Researcher: The target is 1,4-dihydroxy-2-naphthoyl-CoA hydrolase from Cyanophyceae: MNTYNRRIYLSDTDAAGVVYFASLLSICHEAYETSLQAAAIDFKTLVSPGNLALPIVHAEIDFFRPLFCGDDIIIKLSCVELKDTEFIIIYQVSVSLSPEICVAKAQTKHVCINLNTRQRNPLSDSLVKWLCTIESSKEN

The starting nanobody, numbered sequentially along its chain, is: QVQLVESGGGLVQVGGSLRLSCVVSGSVPSTNIMGWYRQAPGKRREMVADIFQTGRAEYAGSVKGRFTISRDNAKKTSYLQMNNVKPEDTGVYYCRLNSRESYWGQGTQVTVSS

Folding the sequences together gives this model.
């Protein structure tokens, strides 16, 4: 499954009670991390002893409607580009009460590198399986 | 446009062997998983085997030890060697290419007779 359910808390909002942009990016990253964990991919094991990193080299977010404290949101993940050493994740954010309406859209570009050489490293089989699994979770 | 064509299906006796082939043509995504799935009448499509570009394979429990999946990356082809077939192996076998999305073949019928 490539969906993440989350409540907006007061600490996620700015002085006007609207979700702050950096908070929503952080929540998208929670969704990404939760999806990895569900696929039995441990971020700490990647680094040590795996000696790999998955740095984000680009991030962007568009807001279409405000989100407020107390809103329940759904974040749907998909993979837009899957290459030998890199991938792009799209985050589509909606409110649970109106899941057909996209209220924000984010994306992050990830690259796989070897921590010793700092050179690009091919994605592992488990990462490729995960990325292909989030692609196949479209609803009919 | 990506196209998948299965071949090698047919009638096989219980305990026999059959080899399925799937050729992928078109603009194939560079990072992918090839696989074989099957569907018996009235049942949902189920995974049989997947194979990564590295050659590492994964199998459904019901076929482990009897079926072997392989791939030839240069020929854009996957193979499913079916040994010691059982009546429950009867169904339509579909080739799958999985990357950002799934591409499916039209299927090839495998019928296991006593």
């Amino acid at each position: 499954m490539n969906t993440y359910n989350r409540r907006i808390y007061l600490s996620d909002t700015d002085a006007a009670g609207v979700v702050y942009f950096a908070s929503l990016l952080s929540i998208c990253h929670e969704a990404y991390e939760t999806s990895l964990q569900a696929a039995a991919i441990d971020f700490k094991t990647l680094v040590s002893p795996g000696n790999l990193a998955l740095p984000i080299v680009h991030a962007e977010i568009d807001f279409f409607r405000p989100l407020f404290c107390g809103d329940d949101i759904i974040i749907k993940l998909s993979c837009v580009e899957l290459k030998d050493t890199e991938f792009i994740i799209i985050y589509q954010v909606s409110v649970s009460l109106s899941p057909e309406i996209c209220v924000a859209k984010a994306q992050t570009k990830h690259v796989c590198i070897n921590l010793n050489t700092r050179q690009r490293n091919p994605l592992s089989d488990s990462l490729v399986k995960w990325l292909c699994t989030i692609e196949s979770s479209k609803e009919n | 446009q990506v196209q998948l064509v299965e071949s090698g299906g047919g009638l096989v006796q219980v305990g026999g062997s059959l080899r399925l082939s799937c050729v992928v043509s078109g603009s194939v995504p560079s990072t992918n998983i090839m696989g074989w799935y099957r569907q018996a009448p009235g049942k949902r499509r189920e995974m049989v085997a997947d194979i990564f570009q590295t050659g590492r394979a994964e199998y459904a429990g019901s076929v482990k030890g009897r079926f072997t999946i392989s791939r030839d990356n240069a020929k854009k082809t996957s193979y499913l060697q079916m040994n010691n077939v059982k009546p429950e192996d009867t169904g339509v076998y579909y080739c799958r290419l999985n990357s950002r999305e799934s591409y499916w073949g039209q299927g090839t019928q495998v019928t296991v007779s006593s």

Modeller: All structures and effects on binding here are computed estimates, untested by experiment.

Researcher: Should I worry that the binder's R56->N might wreck binding?

Modeller: No, it is predicted to enhance it greatly. In CDR2, arginine only grazes the target's helical D125, whereas asparagine hydrogen-bonds to it. The shorter side chain probably places its donor better. This variant becomes the parent sequence.

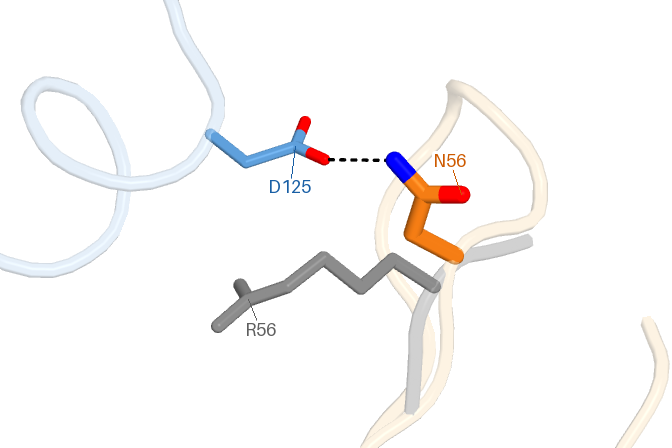
R56->N beside D125, with the old side chain gray, the new one orange and target residues blue. In every panel, a dashed line is a polar contact in that particular model; only those that persist from model to model count as bonds in the text.

Researcher: After E58->I, also in CDR2, does binding go down?

Modeller: Yes, it is predicted to drop. Glutamate forms a salt bridge with the target's K129. Isoleucine still rests against that lysine but cannot pair with its charge, which likely explains the loss. E58 stays.

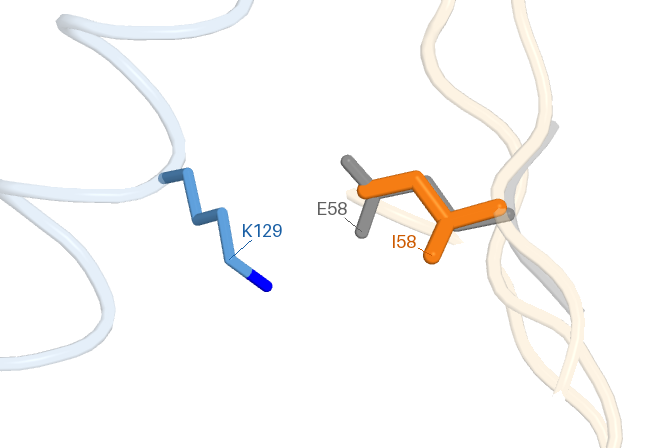
E58->I with target K129.

Researcher: Does binding survive I33->V in CDR1 intact?

Modeller: No, predicted binding weakens sharply. Isoleucine lies against V128, K129 and C132 on the target's helix, while the valine variant has no reliable pose. One methylene may matter for filling that space, but the new contacts are unknown.

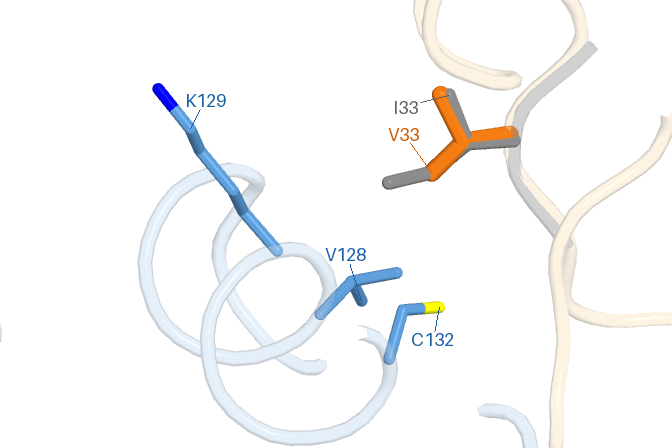
I33->V with target V128, K129 and C132.

Researcher: Suppose N56->V were present. Would this be a poorer binder?

Modeller: Yes, a far poorer one in the predictions, with no trustworthy placement on the target. Valine's side chain cannot supply asparagine's hydrogen bond to the target's D125. Together with the arginine result, this suggests a need for a short donor.

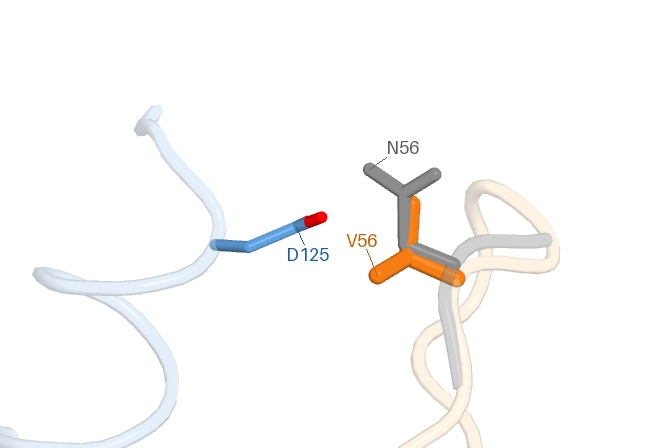
N56->V with target D125.

Researcher: With T31->V in CDR1, does the binder become less sticky?

Modeller: No, it is predicted to become stickier. Threonine touches the target's L82, K83 and V128, and hydrogen-bonds to D84 and the backbone of K83 and D84. Valine gives up those bonds but packs against all these residues, while the binder's N98 loses contact with target C132. A nonpolar group of similar shape apparently suits the surface around L82 and V128 better. The parent sequence now includes V31.

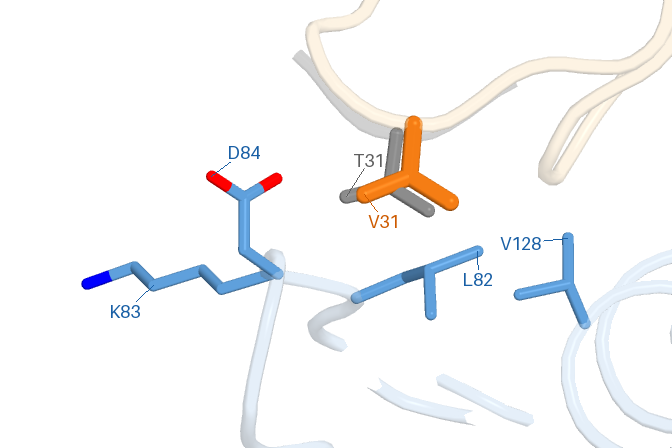
T31->V with target L82, K83, D84 and V128.

Researcher: Is there reason to fear that R100->W in CDR3 harms binding?

Modeller: Yes, binding is predicted to worsen. Arginine runs along the target's strand from C79 to L82 and hydrogen-bonds to the V80 backbone. Tryptophan keeps only contact with V80, although the binder's N98 returns to target C132. The rigid ring may fit the strand poorly.

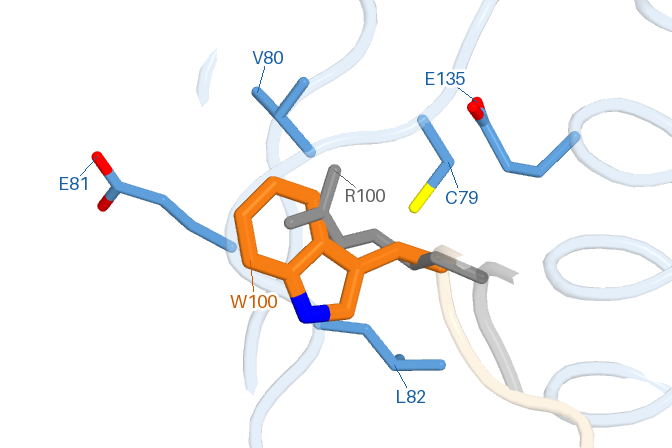
R100->W with target C79, V80, E81, L82 and E135.

Researcher: Does binding fall after S99->T in the same loop?

Modeller: Yes, it falls in the model. Serine just brushes the target's L82 and C132, and threonine brushes only C132. Such faint contacts don't explain the loss, though branching might disturb the loop.

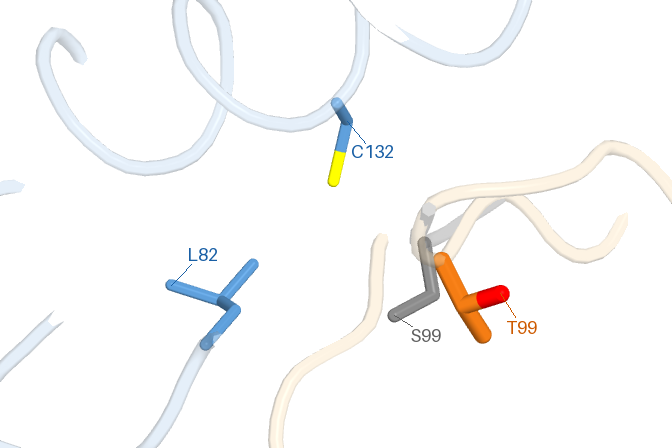
S99->T with target L82 and C132.

Researcher: Does binding come through R100->L intact?

Modeller: Yes, and it is predicted to improve. Leucine loses arginine's hydrogen bond to the target's V80 backbone, but retains the packing from C79 to L82 and adds E135 on the helix. A medium-sized aliphatic group seems to fit well between strand and helix. L100 joins the parent sequence.

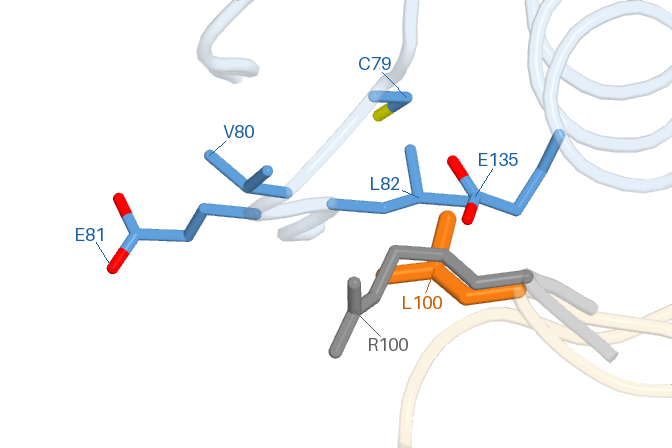
R100->L with target C79, V80, E81, L82 and E135.

Researcher: If V31->G were present, would the binder be poorer?

Modeller: Yes, it is expected to be poorer. Valine's packing on the target's L82, K83, D84 and V128 gives way to glancing contacts with L82, D84, V128 and C132. The binder's S30 settles against K83, apparently without making up for the missing side chain.

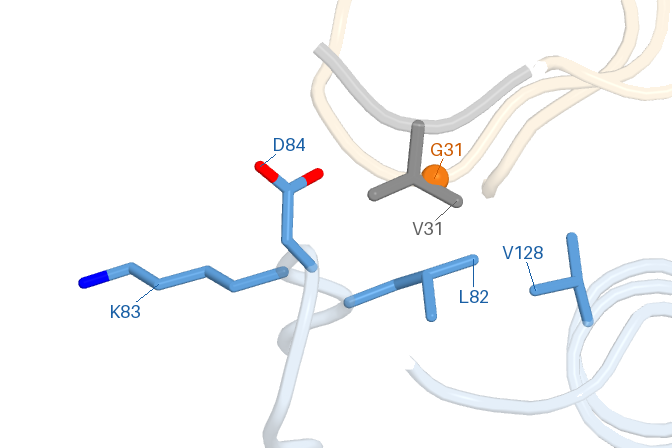
V31->G with target L82, K83, D84 and V128.

Researcher: Does L100->G make the binder less sticky?

Modeller: Yes, less sticky by prediction. Leucine's contacts with the target's strand and E135 disappear. Glycine makes a backbone-to-backbone hydrogen bond with target S136, and the binder's N98 regains target C132, but these seem a poor exchange for the lost packing.

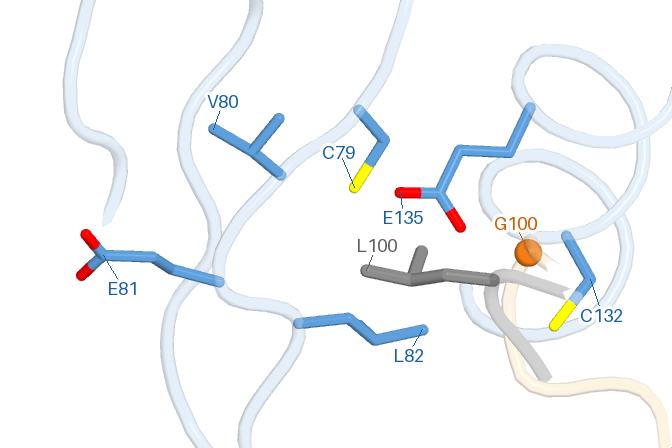
L100->G with target C79, V80, E81, L82, C132 and E135.

Researcher: I'm worried F52->K in CDR2 might wreck binding. Should I be?

Modeller: Yes, binding is predicted to worsen greatly. Phenylalanine lies against the target's D125 and K129, while the lysine variant has no dependable pose. The ring plausibly gives those side chains a broad nonpolar face that lysine lacks.

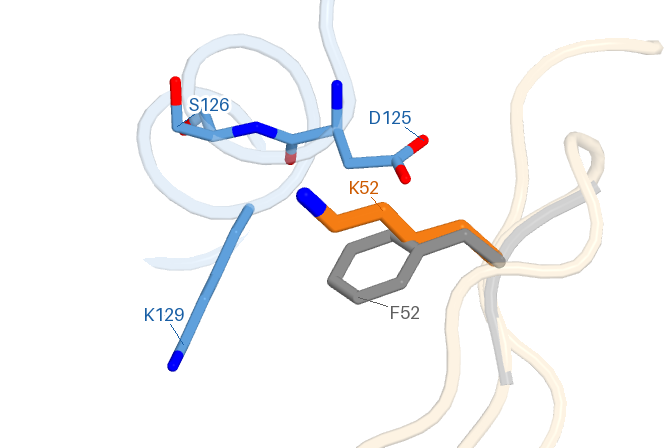
F52->K laid onto the earlier design's pose, with target D125, S126 and K129.

Researcher: And after F52->H, does binding go down?

Modeller: Yes, steeply in the predictions. Histidine keeps the contact with the target's D125 but loses K129. A smaller, more polar ring seems unable to span both, so aromaticity alone is probably insufficient.

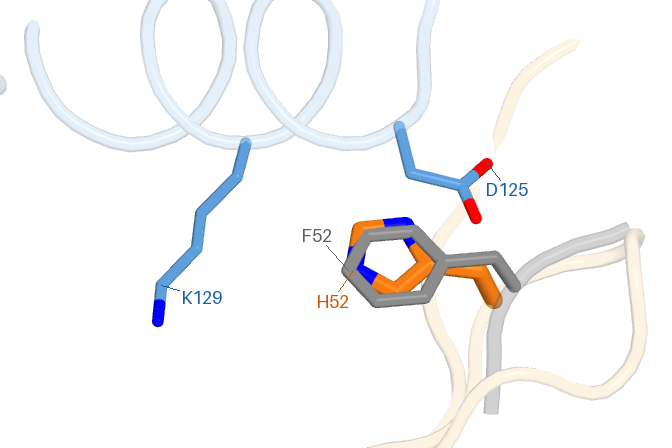
F52->H with target D125 and K129.

Researcher: Does binding survive L100->I?

Modeller: Yes, predicted binding stays about level. Isoleucine covers the same target strand from C79 to L82 but misses E135, suggesting that the strand packing matters more. The parent sequence keeps leucine.

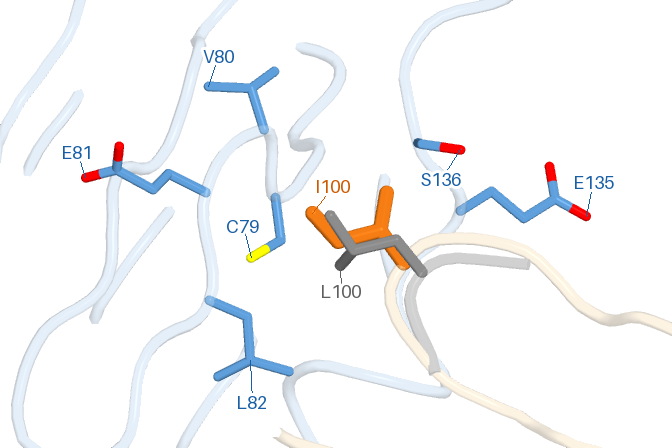
L100->I with target C79, V80, E81, L82, E135 and S136.

Researcher: Suppose we had L100->N. Would that give a poorer binder?

Modeller: Yes, a poorer one as modelled. Asparagine retains the target's E135 but leaves the strand. It is close to leucine in size, so its polarity is the likely problem.

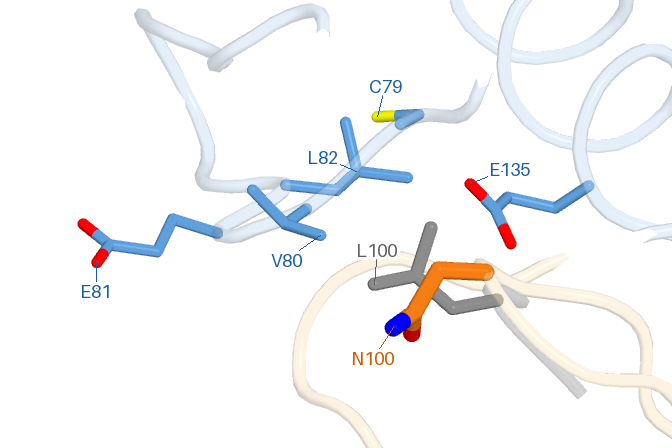
L100->N with target C79, V80, E81, L82 and E135.

Researcher: Is the binder less sticky with S99->F?

Modeller: Yes, it is predicted to be much less sticky. Like serine, phenylalanine only skims the target's L82 and C132. The binder's S30 even gains a hydrogen bond to target D84, and its N98 meets target C132, so the contacts don't account for the drop. Given the threonine result, the loop may need a small residue here.

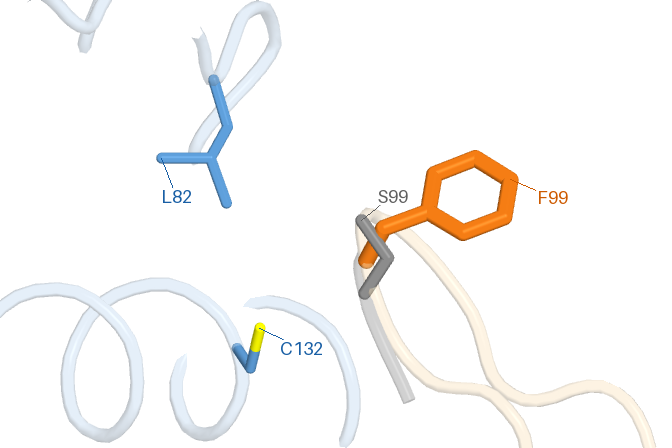
S99->F with target L82 and C132.

Researcher: Should I be concerned that V31->N might damage binding?

Modeller: Yes, a large loss is predicted. Asparagine still touches the target's L82 and V128 and hydrogen-bonds to the K83 backbone, but loses valine's packing on K83 and D84. Placing an amide against nonpolar residues may cost more than that bond returns.

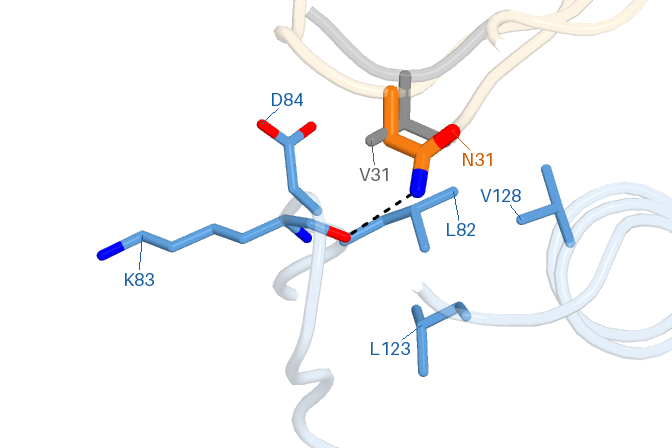
V31->N with target L82, K83, D84, L123 and V128.

Researcher: In the current parent sequence, does E58->I lower binding?

Modeller: Yes, and this time the predicted fall is large. The salt bridge with the target's K129 goes, isoleucine finds no stable contact, and the binder shifts position. The charge pair may help hold its orientation.

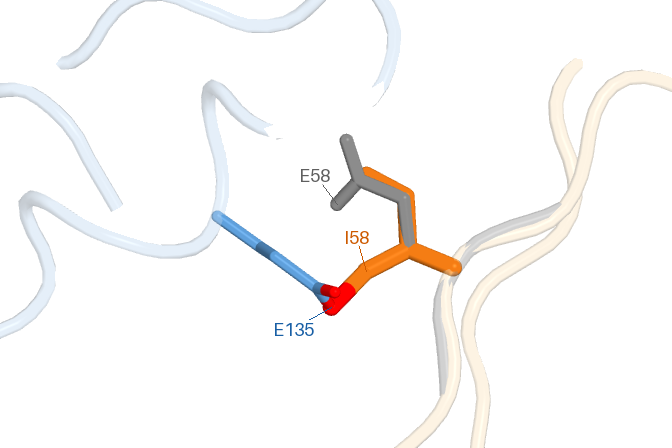
E58->I with the old binder laid onto the new pose, showing target E135.

Researcher: Does binding stay intact with F52->R?

Modeller: No, it is predicted to weaken severely. Phenylalanine's fit against the target's D125 and K129 gives way to an uncertain pose. As with lysine and histidine, a more polar side chain appears unable to replace the ring, even with an aspartate nearby.

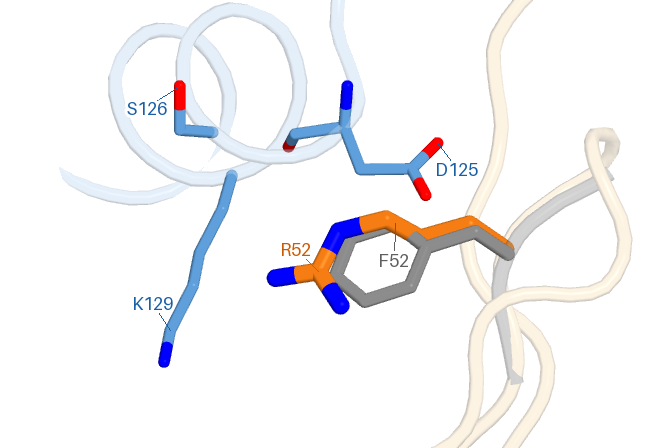
F52->R laid onto the earlier design's pose, with target D125, S126 and K129.

Researcher: Which design comes out best overall?

Modeller: The one carrying R56->N, T31->V and R100->L. It has a confidently modelled interface and is predicted to bind far better than the starting nanobody: QVQLVESGGGLVQVGGSLRLSCVVSGSVPSVNIMGWYRQAPGKRREMVADIFQTGNAEYAGSVKGRFTISRDNAKKTSYLQMNNVKPEDTGVYYCRLNSLESYWGQGTQVTVSS

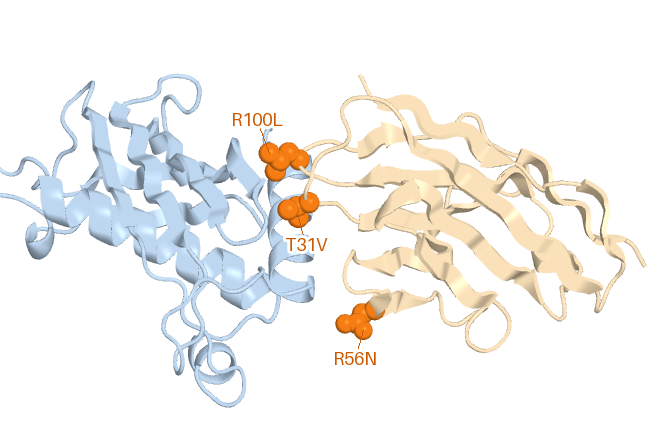
The final complex, with the target pale blue, the binder pale orange and side chains that differ from the start as orange spheres.

Researcher: What does this target want from a binder?

Modeller: The predictions favor nonpolar packing across its strand and helix, with well-placed polar partners for its D125 and K129. On the binder, that means valine at 31 against target L82, K83, D84 and V128, and leucine or isoleucine at 100 along target C79 to L82. The binder's I33 covers target V128 and K129, and its F52 spans D125 and K129. For polar contacts, the models favor the binder's N56 hydrogen-bonding to D125, as its unvaried T54 also does, and its E58 pairing with K129.

They disfavor shortening the binder's I33, enlarging S99, putting basic or polar residues at 52, or making 56 or 58 aliphatic. Glycine and asparagine fare poorly at both 31 and 100, as does tryptophan at 100. At those two positions, a close nonpolar fit is predicted to be worth more than a hydrogen bond.